Researcher: The target is ABC-three component system middle component 6 from Marinobacter: MLLPSKSTRSSESIFCIASFVCNYIKDEEKTFDDVLEYLAEEYPKRVGVESLVLVFDFLYIIGKIEVSGDSFRIKL

The starting binder is an antibody Fv, numbered sequentially along each chain: VH: EVQLQQSGAELVKPGASVKLSCKASGYTSTDYAIYWVKQRPGQGPEWIGEIDIEDGETKFNEKFKSKATLTVDKSSSTAYIQLSSLTSEDSAVYYCSSNEEDDTYSSIFFYWGQGTTLTVSS VL: DVVMTQTPKFLLVSAGDRVTITCKASQSVLMQLAWYQQKPGQSPKLLIYYAFIRFTGVPDRFTGSGYGTDFTFTISAVQAEDLAVYFCQQSSGGTVTFGGGTKLEIK

Predicted structure:
Amino acid sequence: MLLPSKSTRSSESIFCIASFVCNYIKDEEKTFDDVLEYLAEEYPKRVGVESLVLVFDFLYIIGKIEVSGDSFRIKL
Amino acid sequence: EVQLQQSGAELVKPGASVKLSCKASGYTSTDYAIYWVKQRPGQGPEWIGEIDIEDGETKFNEKFKSKATLTVDKSSSTAYIQLSSLTSEDSAVYYCSSNEEDDTYSSIFFYWGQGTTLTVSS
Amino acid sequence: DVVMTQTPKFLLVSAGDRVTITCKASQSVLMQLAWYQQKPGQSPKLLIYYAFIRFTGVPDRFTGSGYGTDFTFTISAVQAEDLAVYFCQQSSGGTVTFGGGTKLEIK
């Protein structure tokens, strides 16, 4: 996993959250806050800012998302 | 409320060493880090390094690795920076800074001490 | 080494003006960028972290945006108390570097 070990997140949790994010933004780009609100309503566990930052950074590193202004969208 | 209290101003001679302190209060655990920053007049800050309060692990800006030694007294929640072989280039304000306990992904300087002015005079 | 290039270095504006400051990173720093305000004679204060998240108590006229290499900090309507130096800071990849700063003066 690419994340620091001292305050590590479960890699399964990051992958699960990433799946929800990708599904949410697949048809229309969304802001960070839009995704936070979506996850607060639809994800079974609380997703905080740090967790979502880790998810976006992960998705960006693997080439799955890109930024358009202040919004995030699926790349390809 | 997290607060960082730094030691007072220092006037030292070239070639000497000095030890500056930063006392943290308002944390509920030892799961945080203290960062050290140098700022000369009219210049932007420079990161010196950081020390993890829990395990004493350090990271350094390579530029400062031979100049600075970072230590911590966990029982008093006090971090120290020792600067050695002082020259006039070491005259600056030295800040300590720290993170939020629940935000450890990135080195973000959430809280800042008041700064300690170090003057190295010939 | 990640070099942060901050522009402009100086701004002289009127109260109520919109201010825009940019930082460019020499390589991607992902979302790991913060903005600080340093008023004369004071310690820096955190305004924005993770590129756009306002720290507690920071007025909503301060905003940030960007991801990767190009980042923008905006004051929507400058007030007299905003006289300060502003600088960005990256922390990606285990090192920390700061931008050179932008001095904001109000006429």
């Amino acid at each position: 996993m690419l994340l620091p070990s001292k305050s590590t997140r479960s890699s399964e949790s990051i992958f699960c959250i990433a799946s929800f994010v990708c599904n949410y933004i697949k048809d229309e780009e969304k802001t960070f806050d839009d995704v936070l609100e979506y996850l607060a309503e639809e994800y079974p566990k609380r997703v905080g800012v740090e967790s979502l930052v880790l998810v976006f950074d992960f998705l960006y590193i693997i080439g799955k998302i890109e930024v358009s202004g202040d919004s995030f969208r699926i790349k390809l | 409320e997290v607060q960082l209290q730094q030691s007072g101003a220092e006037l030292v001679k070239p070639g000497a060493s000095v030890k500056l302190s930063c006392k943290a209060s308002g944390y509920t655990s030892t799961d945080y880090a203290i960062y050290w920053v140098k700022q000369r007049p009219g210049q932007g800050p420079e990161w010196i390094g950081e020390i993890d309060i829990e395990d004493g692990e350090t990271k350094f800006n390579e530029k400062f690795k031979s100049k600075a030694t970072l230590t911590v007294d966990k029982s008093s929640s006090t971090a120290y920076i020792q600067l050695s072989s002082l020259t006039s280039e070491d005259s600056a304000v030295y800040y300590c800074s720290s993170n939020e306990e629940d935000d450890t992904y990135s080195s973000i300087f959430f809280y800042w001490g008041q700064g300690t002015t170090l003057t190295v005079s010939s | 080494d990640v070099v942060m290039t901050q522009t402009p270095k100086f701004l002289l504006v009127s109260a109520g003006d919109r201010v825009t400051i940019t930082c460019k990173a020499s390589q991607s720093v992902l979302m790991q960028l913060a903005w600080y305000q340093q008023k004369p004679g004071q310690s820096p204060k955190l305004l924005i972290y993770y590129a756009f998240i306002r720290f507690t108590g920071v007025p909503d006229r301060f905003t940030g945006s960007g991801y990767g290499t190009d980042f923008t900090f905006t004051i929507s309507a400058v007030q007299a108390e905003d006289l300060a130096v502003y600088f960005c800071q990256q922390s990606s990849g285990g090192t920390v570097t700061f931008g050179g700063g932008t001095k904001l003066e109000i006429k």

What is the site like?

Modeller: It is mostly helical, with hydrophobic target residues F32, V49, V53, L54, F56, Y60 and I61 beside acidic E50 and D57, while strands add V67 and F72. Every structure and binding outcome here is computed, and none comes from measurement.

Researcher: What does heavy-chain Y105D + light-chain F52Y do?

Modeller: The design is predicted to bind worse than the start. Heavy-chain Y105, in CDR-H3, lies against target E50, V53, L54 and D57, hydrogen-bonding to both acids, and light-chain F52, in CDR-L2, meets target F32. No reliable pose emerges, but aspartate near those acids plausibly brings repulsion.

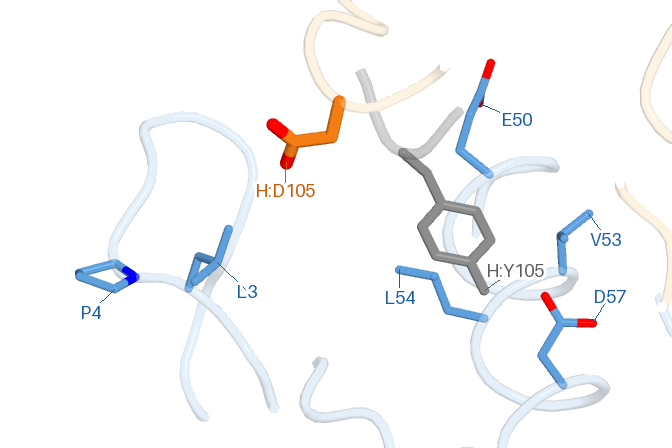
Heavy-chain Y105D near target E50 and D57, with the old side chain gray, the new one orange and target residues blue. Dashes in these pictures mark polar contacts in a single prediction; some don't hold up in repeat predictions, and the text doesn't count them.

Researcher: And heavy-chain D103Y + Y105N with light-chain Y50N + F52L?

Modeller: Predicted affinity decreases, and the placement is uncertain. Heavy-chain D103Y removes a CDR-H3 charge near target E50, but three aromatic rings also go, including light-chain Y50 in CDR-L2, which covers target V49 and V53. Lost packing may outweigh any electrostatic relief.

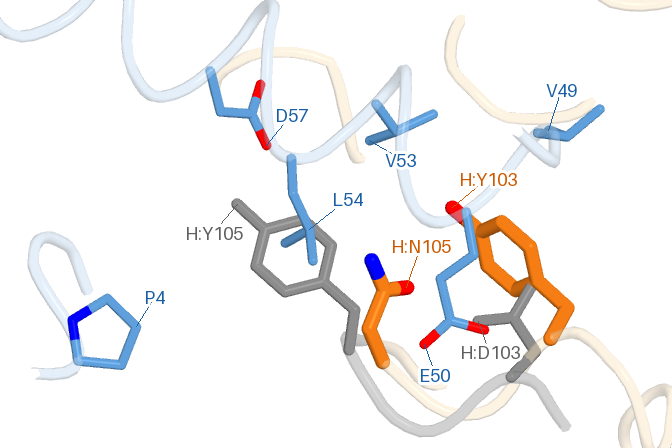
Heavy-chain Y105N + D103Y with target E50, V53, L54 and D57.

Researcher: What about heavy-chain D52R + D102F with light-chain Y50V?

Modeller: This design is predicted to bind far worse, with no dependable pose. Heavy-chain D52, in CDR-H2, only grazes target K6, as D102 in CDR-H3 does target E50. Light-chain Y50 gives up more contact, so valine's shorter reach is a suspect.

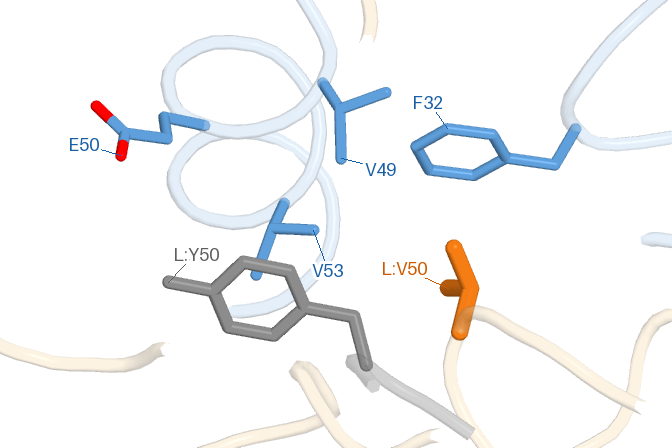
Light-chain Y50V with target V49, E50 and V53.

Researcher: How does heavy-chain Y105R with light-chain S28P + L30F fare?

Modeller: It is predicted to bind worse. In light-chain CDR-L1, S28 brushes target Y60, while L30 nestles against target D57, Y60 and I61. Arginine could suit the target's acids, but proline constrains the loop and phenylalanine adds bulk. The unresolved pose leaves the cause open.

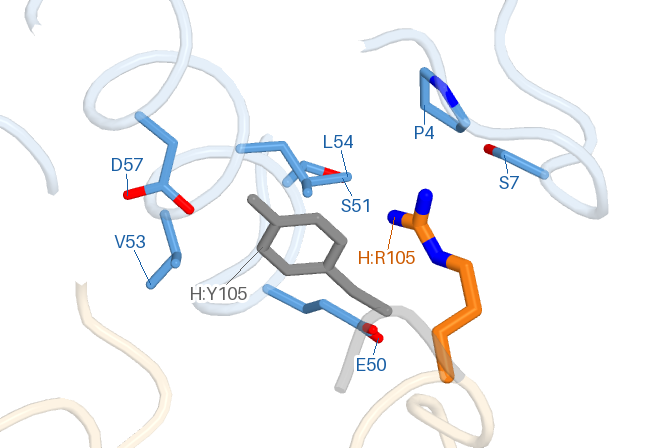
Heavy-chain Y105R with target E50, L54 and D57.

Researcher: Take heavy-chain T104S with light-chain L30F + F52Q.

Modeller: Predicted affinity decreases sharply, without a trustworthy pose. Heavy-chain T104, in CDR-H3, hydrogen-bonds to target S7 and, through its backbone, to target E50. Serine can keep a backbone bond, so crowding near target Y60 or poorer cover of target F32 seems likelier.

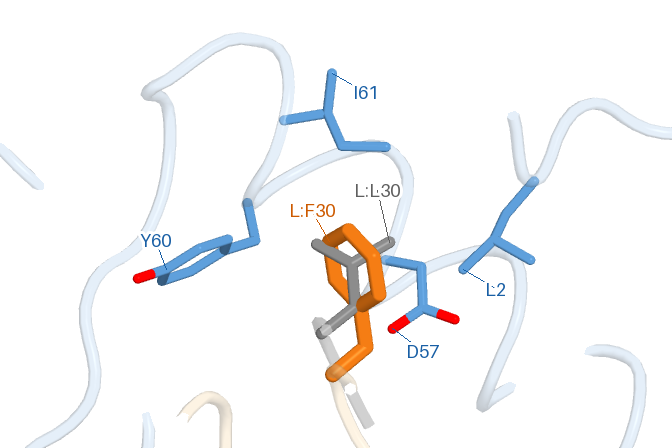
Light-chain L30F with target D57, Y60 and I61.

Researcher: And heavy-chain T104S with light-chain I53L?

Modeller: The design is predicted to bind better and becomes the running best. Heavy-chain S104 loses the bond to target S7 but keeps the one to target E50. In CDR-L2, light-chain L53 reaches target F32 as well as V49, and light-chain F52 adds target F72. Broader hydrophobic contact probably helps.

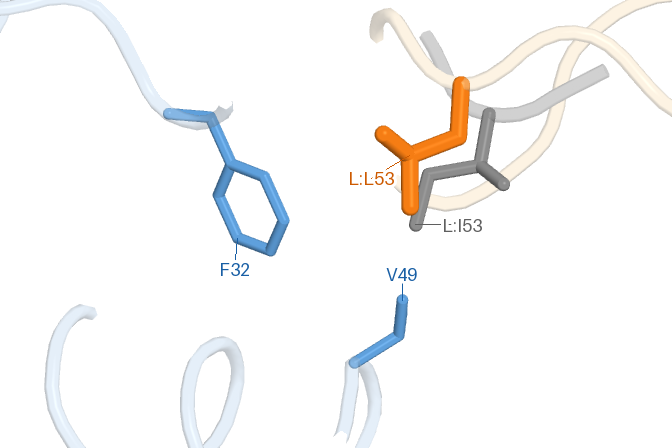
Light-chain I53L with target F32 and V49.

Researcher: What comes of heavy-chain Y105S with light-chain L53I?

Modeller: Predicted affinity decreases. Heavy-chain S105 hydrogen-bonds to target E50 but drops tyrosine's contacts with target V53, L54 and D57. Light-chain I53 still meets target F32 and V49, yet light-chain F52 leaves target F32, and light-chain M31, in CDR-L1, loses its backbone bond to target D57.

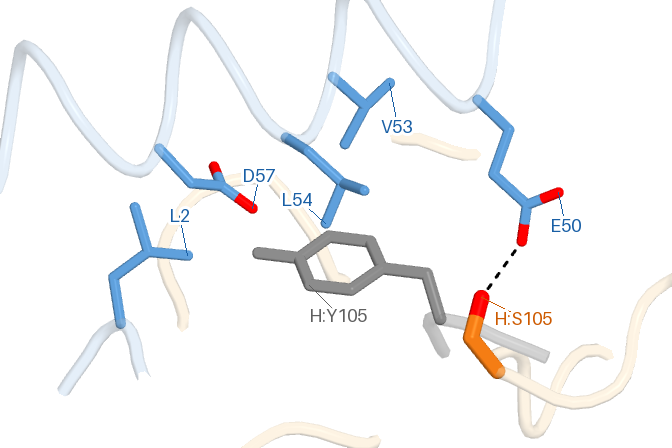
Heavy-chain Y105S with target E50, V53, L54 and D57.

Researcher: Consider heavy-chain Y105N with light-chain Q32H + F52R.

Modeller: This is predicted to bind better, and all three mutations carry forward. In CDR-L1, light-chain H32 hydrogen-bonds to target D57, which glutamine only skimmed. Light-chain R52 keeps contact with target F32 and F72, and arginine's flat, charged tip suits aromatic rings. These features may offset the losses: heavy-chain N105 merely brushes target K6 and E50, and the backbone bonds from heavy-chain S104 and light-chain M31 disappear.

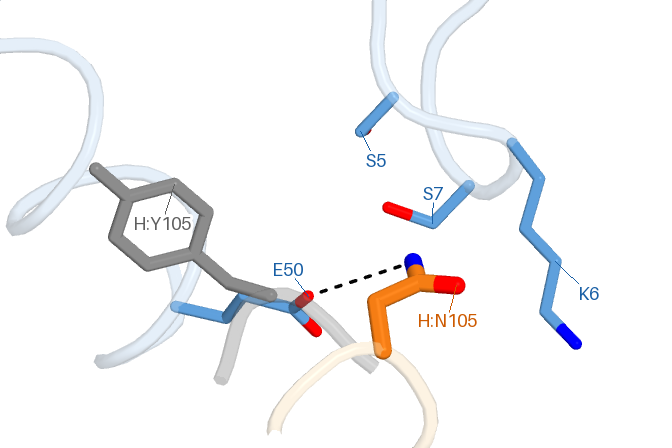
Heavy-chain Y105N near target K6 and E50, with the old binder laid onto the new pose.

Researcher: What about light-chain Y50D + R52T?

Modeller: It is predicted to bind far worse, and no convincing pose forms. Aspartate would put charge against target V49 and V53, near E50, while threonine is probably too short to span target F32 and F72.

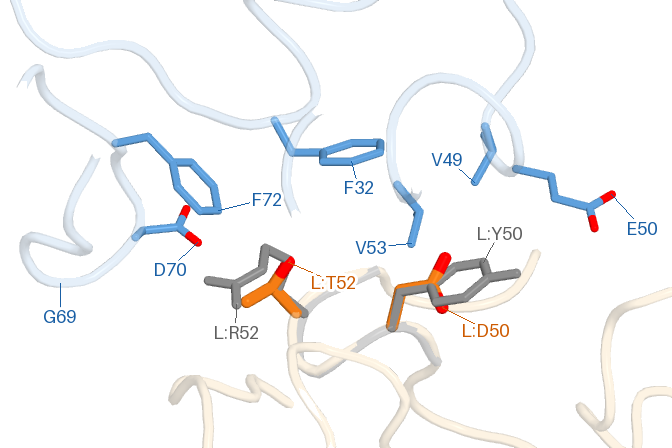
Light-chain Y50D + R52T laid onto the earlier pose, with target F32, V49, V53 and F72.

Researcher: And light-chain Y49F + R52K?

Modeller: Predicted affinity decreases steeply, with the placement in doubt. Light-chain Y49, in the framework, scarcely meets target V49. Lysine keeps arginine's charge but lacks its flat tip, so shape may matter against target F32 and F72, though the lost tyrosine hydroxyl could contribute.

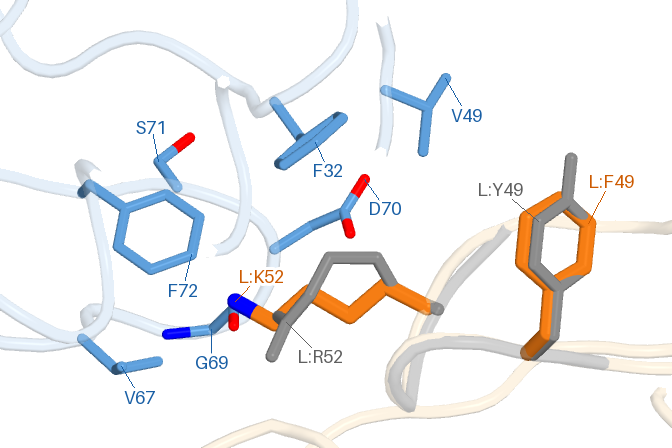
Light-chain R52K + Y49F laid onto the earlier pose, with target F32, V49 and F72.

Researcher: How about heavy-chain N105Q with light-chain Y50L?

Modeller: The design is predicted to bind far worse and has no reliable pose. Heavy-chain N105 has little contact to lose here. Light-chain L50 stays hydrophobic, which hints that target V49 and V53 prefer a broad ring.

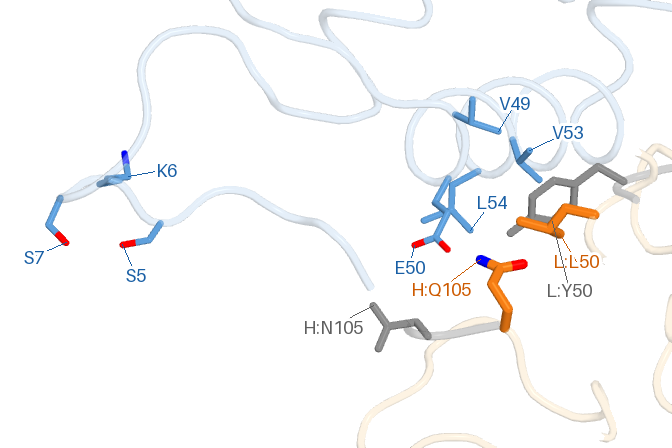
Light-chain Y50L and heavy-chain N105Q with target K6, V49, E50 and V53.

Researcher: What of heavy-chain I34F + N105Y with light-chain L30F + L53I?

Modeller: Predicted affinity decreases. Heavy-chain position 34, in CDR-H1, stays off the interface, and the restored Y105 rests only against target E50. Light-chain F30 trades target D57 for Y60, light-chain I53 loses target V49, and light-chain R52 loses target F72. Light-chain framework Y67 also loses its bonds to the backbone of target F56 and D57, suggesting a looser fit overall.

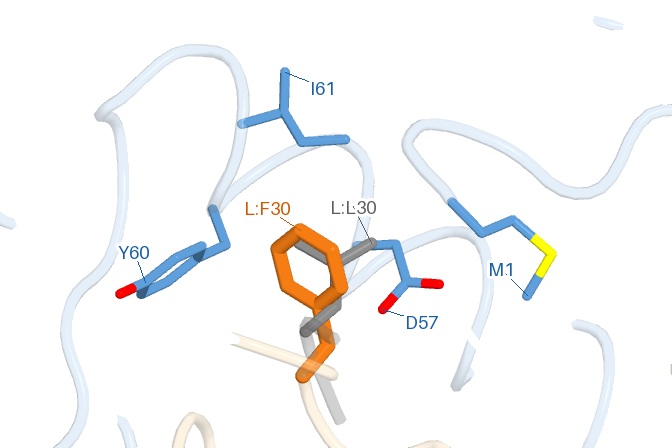
Light-chain L30F with target D57, Y60 and I61.

Researcher: And heavy-chain E100P + E101D + D102E + F110Y?

Modeller: This design is predicted to bind far better and becomes the running best. The mutated CDR-H3 residues add no favorable contact themselves, and heavy-chain D101 replaces D103 as the like charge near target E50. However, heavy-chain N105 now hydrogen-bonds with target E50, through both residues' backbones, and leans on target L54. The loop may be better shaped, perhaps by proline, but no mutation is isolated.

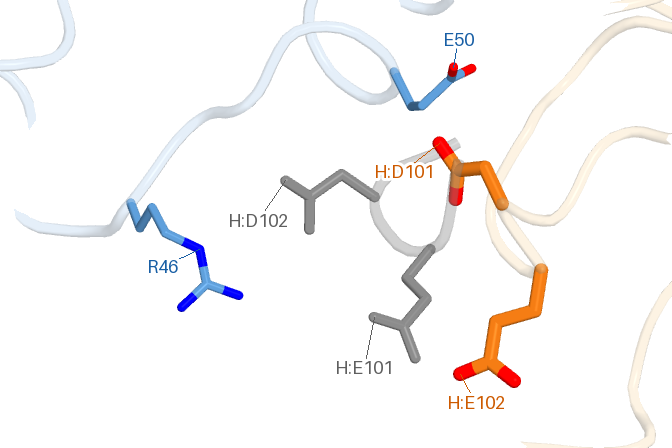
Heavy-chain E101D + D102E with target R46 and E50.

Researcher: What does heavy-chain D103F with light-chain S28N + R52K do?

Modeller: Predicted affinity decreases greatly, and the pose shifts. Heavy-chain F103, like the aspartate, hardly reaches target E50. Light-chain N28 gains a hydrogen bond to target Y60, but light-chain K52 leaves target F72 and only grazes target F32 and D33. Heavy-chain N105 also loses its bonds to target E50.

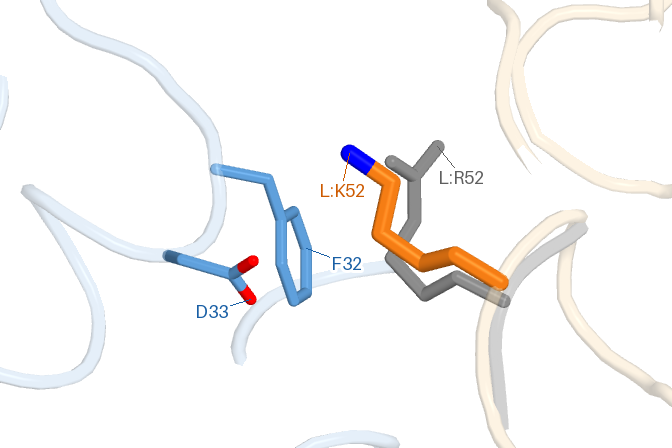
Light-chain R52K with target F32 and D33, with the old binder laid onto the new pose.

Researcher: Take heavy-chain S104T + N105R with light-chain L30V + R52F.

Modeller: It is predicted to bind far worse, with an uncertain pose. Heavy-chain S104 has little contact by now, but the longer R105 may not fit where asparagine bonds to target E50. Light-chain V30 may fall short of target Y60 and I61, and light-chain F52 gives up arginine's reach and charge.

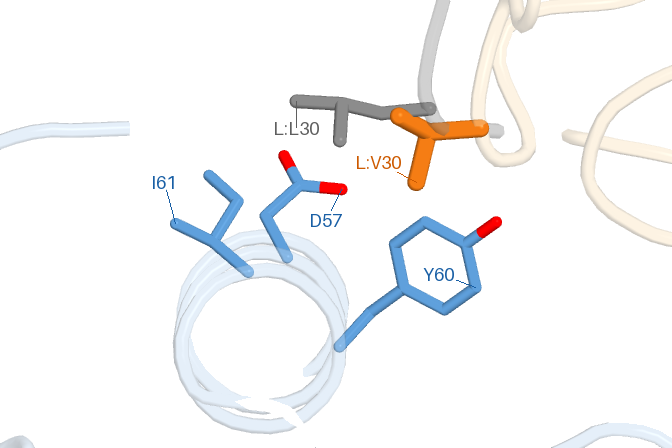
Light-chain L30V with target D57, Y60 and I61.

Researcher: And light-chain L30Y + Y50L + L53F?

Modeller: Predicted affinity decreases sharply, and the placement is unresolved. Light-chain Y50 now also hydrogen-bonds to target E50, which a leucine side chain cannot do. The new rings may crowd spots that leucines fill, beside target Y60 and I61 and beside target F32 and V49.

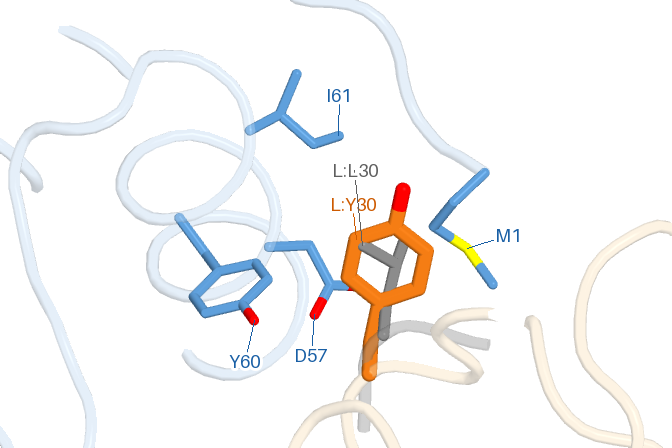
Light-chain L30Y with target D57, Y60 and I61.

Researcher: What about heavy-chain N105K with light-chain Y50E?

Modeller: The design is predicted to bind far worse, with no dependable pose. Both original residues hydrogen-bond to target E50. Lysine could pair with that acid but lacks asparagine's compact amide, while glutamate would probably repel it and cover target V49 and V53 poorly.

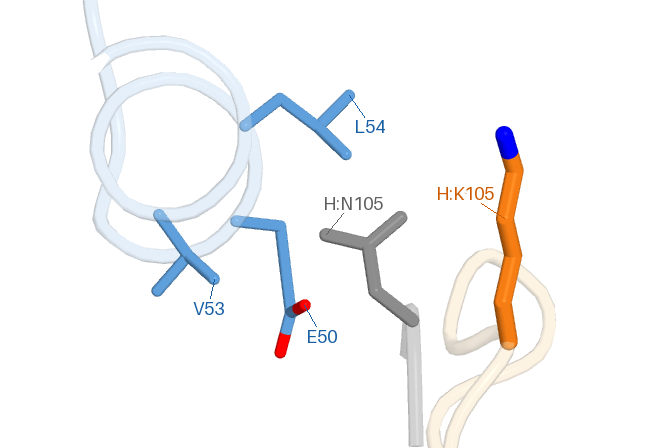
Heavy-chain N105K laid onto the earlier pose, with target E50, V53 and L54.

Researcher: Which design is best overall?

Modeller: It carries heavy-chain E100P + E101D + D102E + T104S + Y105N + F110Y and light-chain Q32H + F52R + I53L. It is predicted to bind far better than the start, with a confidently modelled interface: VH: EVQLQQSGAELVKPGASVKLSCKASGYTSTDYAIYWVKQRPGQGPEWIGEIDIEDGETKFNEKFKSKATLTVDKSSSTAYIQLSSLTSEDSAVYYCSSNPDEDSNSSIFYYWGQGTTLTVSS VL: DVVMTQTPKFLLVSAGDRVTITCKASQSVLMHLAWYQQKPGQSPKLLIYYARLRFTGVPDRFTGSGYGTDFTFTISAVQAEDLAVYFCQQSSGGTVTFGGGTKLEIK

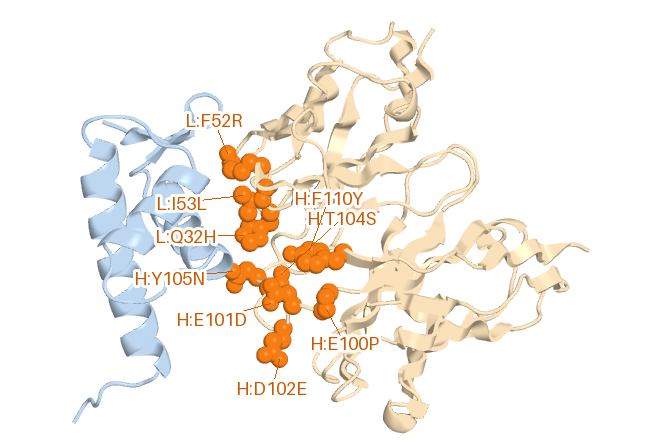
The final complex, with the target pale blue, the binder pale orange and side chains that differ from the start as orange spheres.

Researcher: So what does this target want?

Modeller: The predictions favor hydrophobic cover with neutral hydrogen-bond donors at the acids. Light-chain Y50 covers target V49 and V53 and bonds to E50. Leucines suit light-chain positions 30 and 53, light-chain M31 meets target F32, V53 and F56, and light-chain R52 spans target F32 and F72. Light-chain H32 and Y67 bond to target D57, with Y67 also lying against target F56, Y60, V67 and F72. Heavy-chain N105 engages target E50, apparently best when the surrounding loop positions it.

The predictions disfavor replacing light-chain Y50, resizing light-chain L30, swapping light-chain R52 even for lysine, and putting either charge at heavy-chain 105. Because mutations always come in groups, each preference is an inference.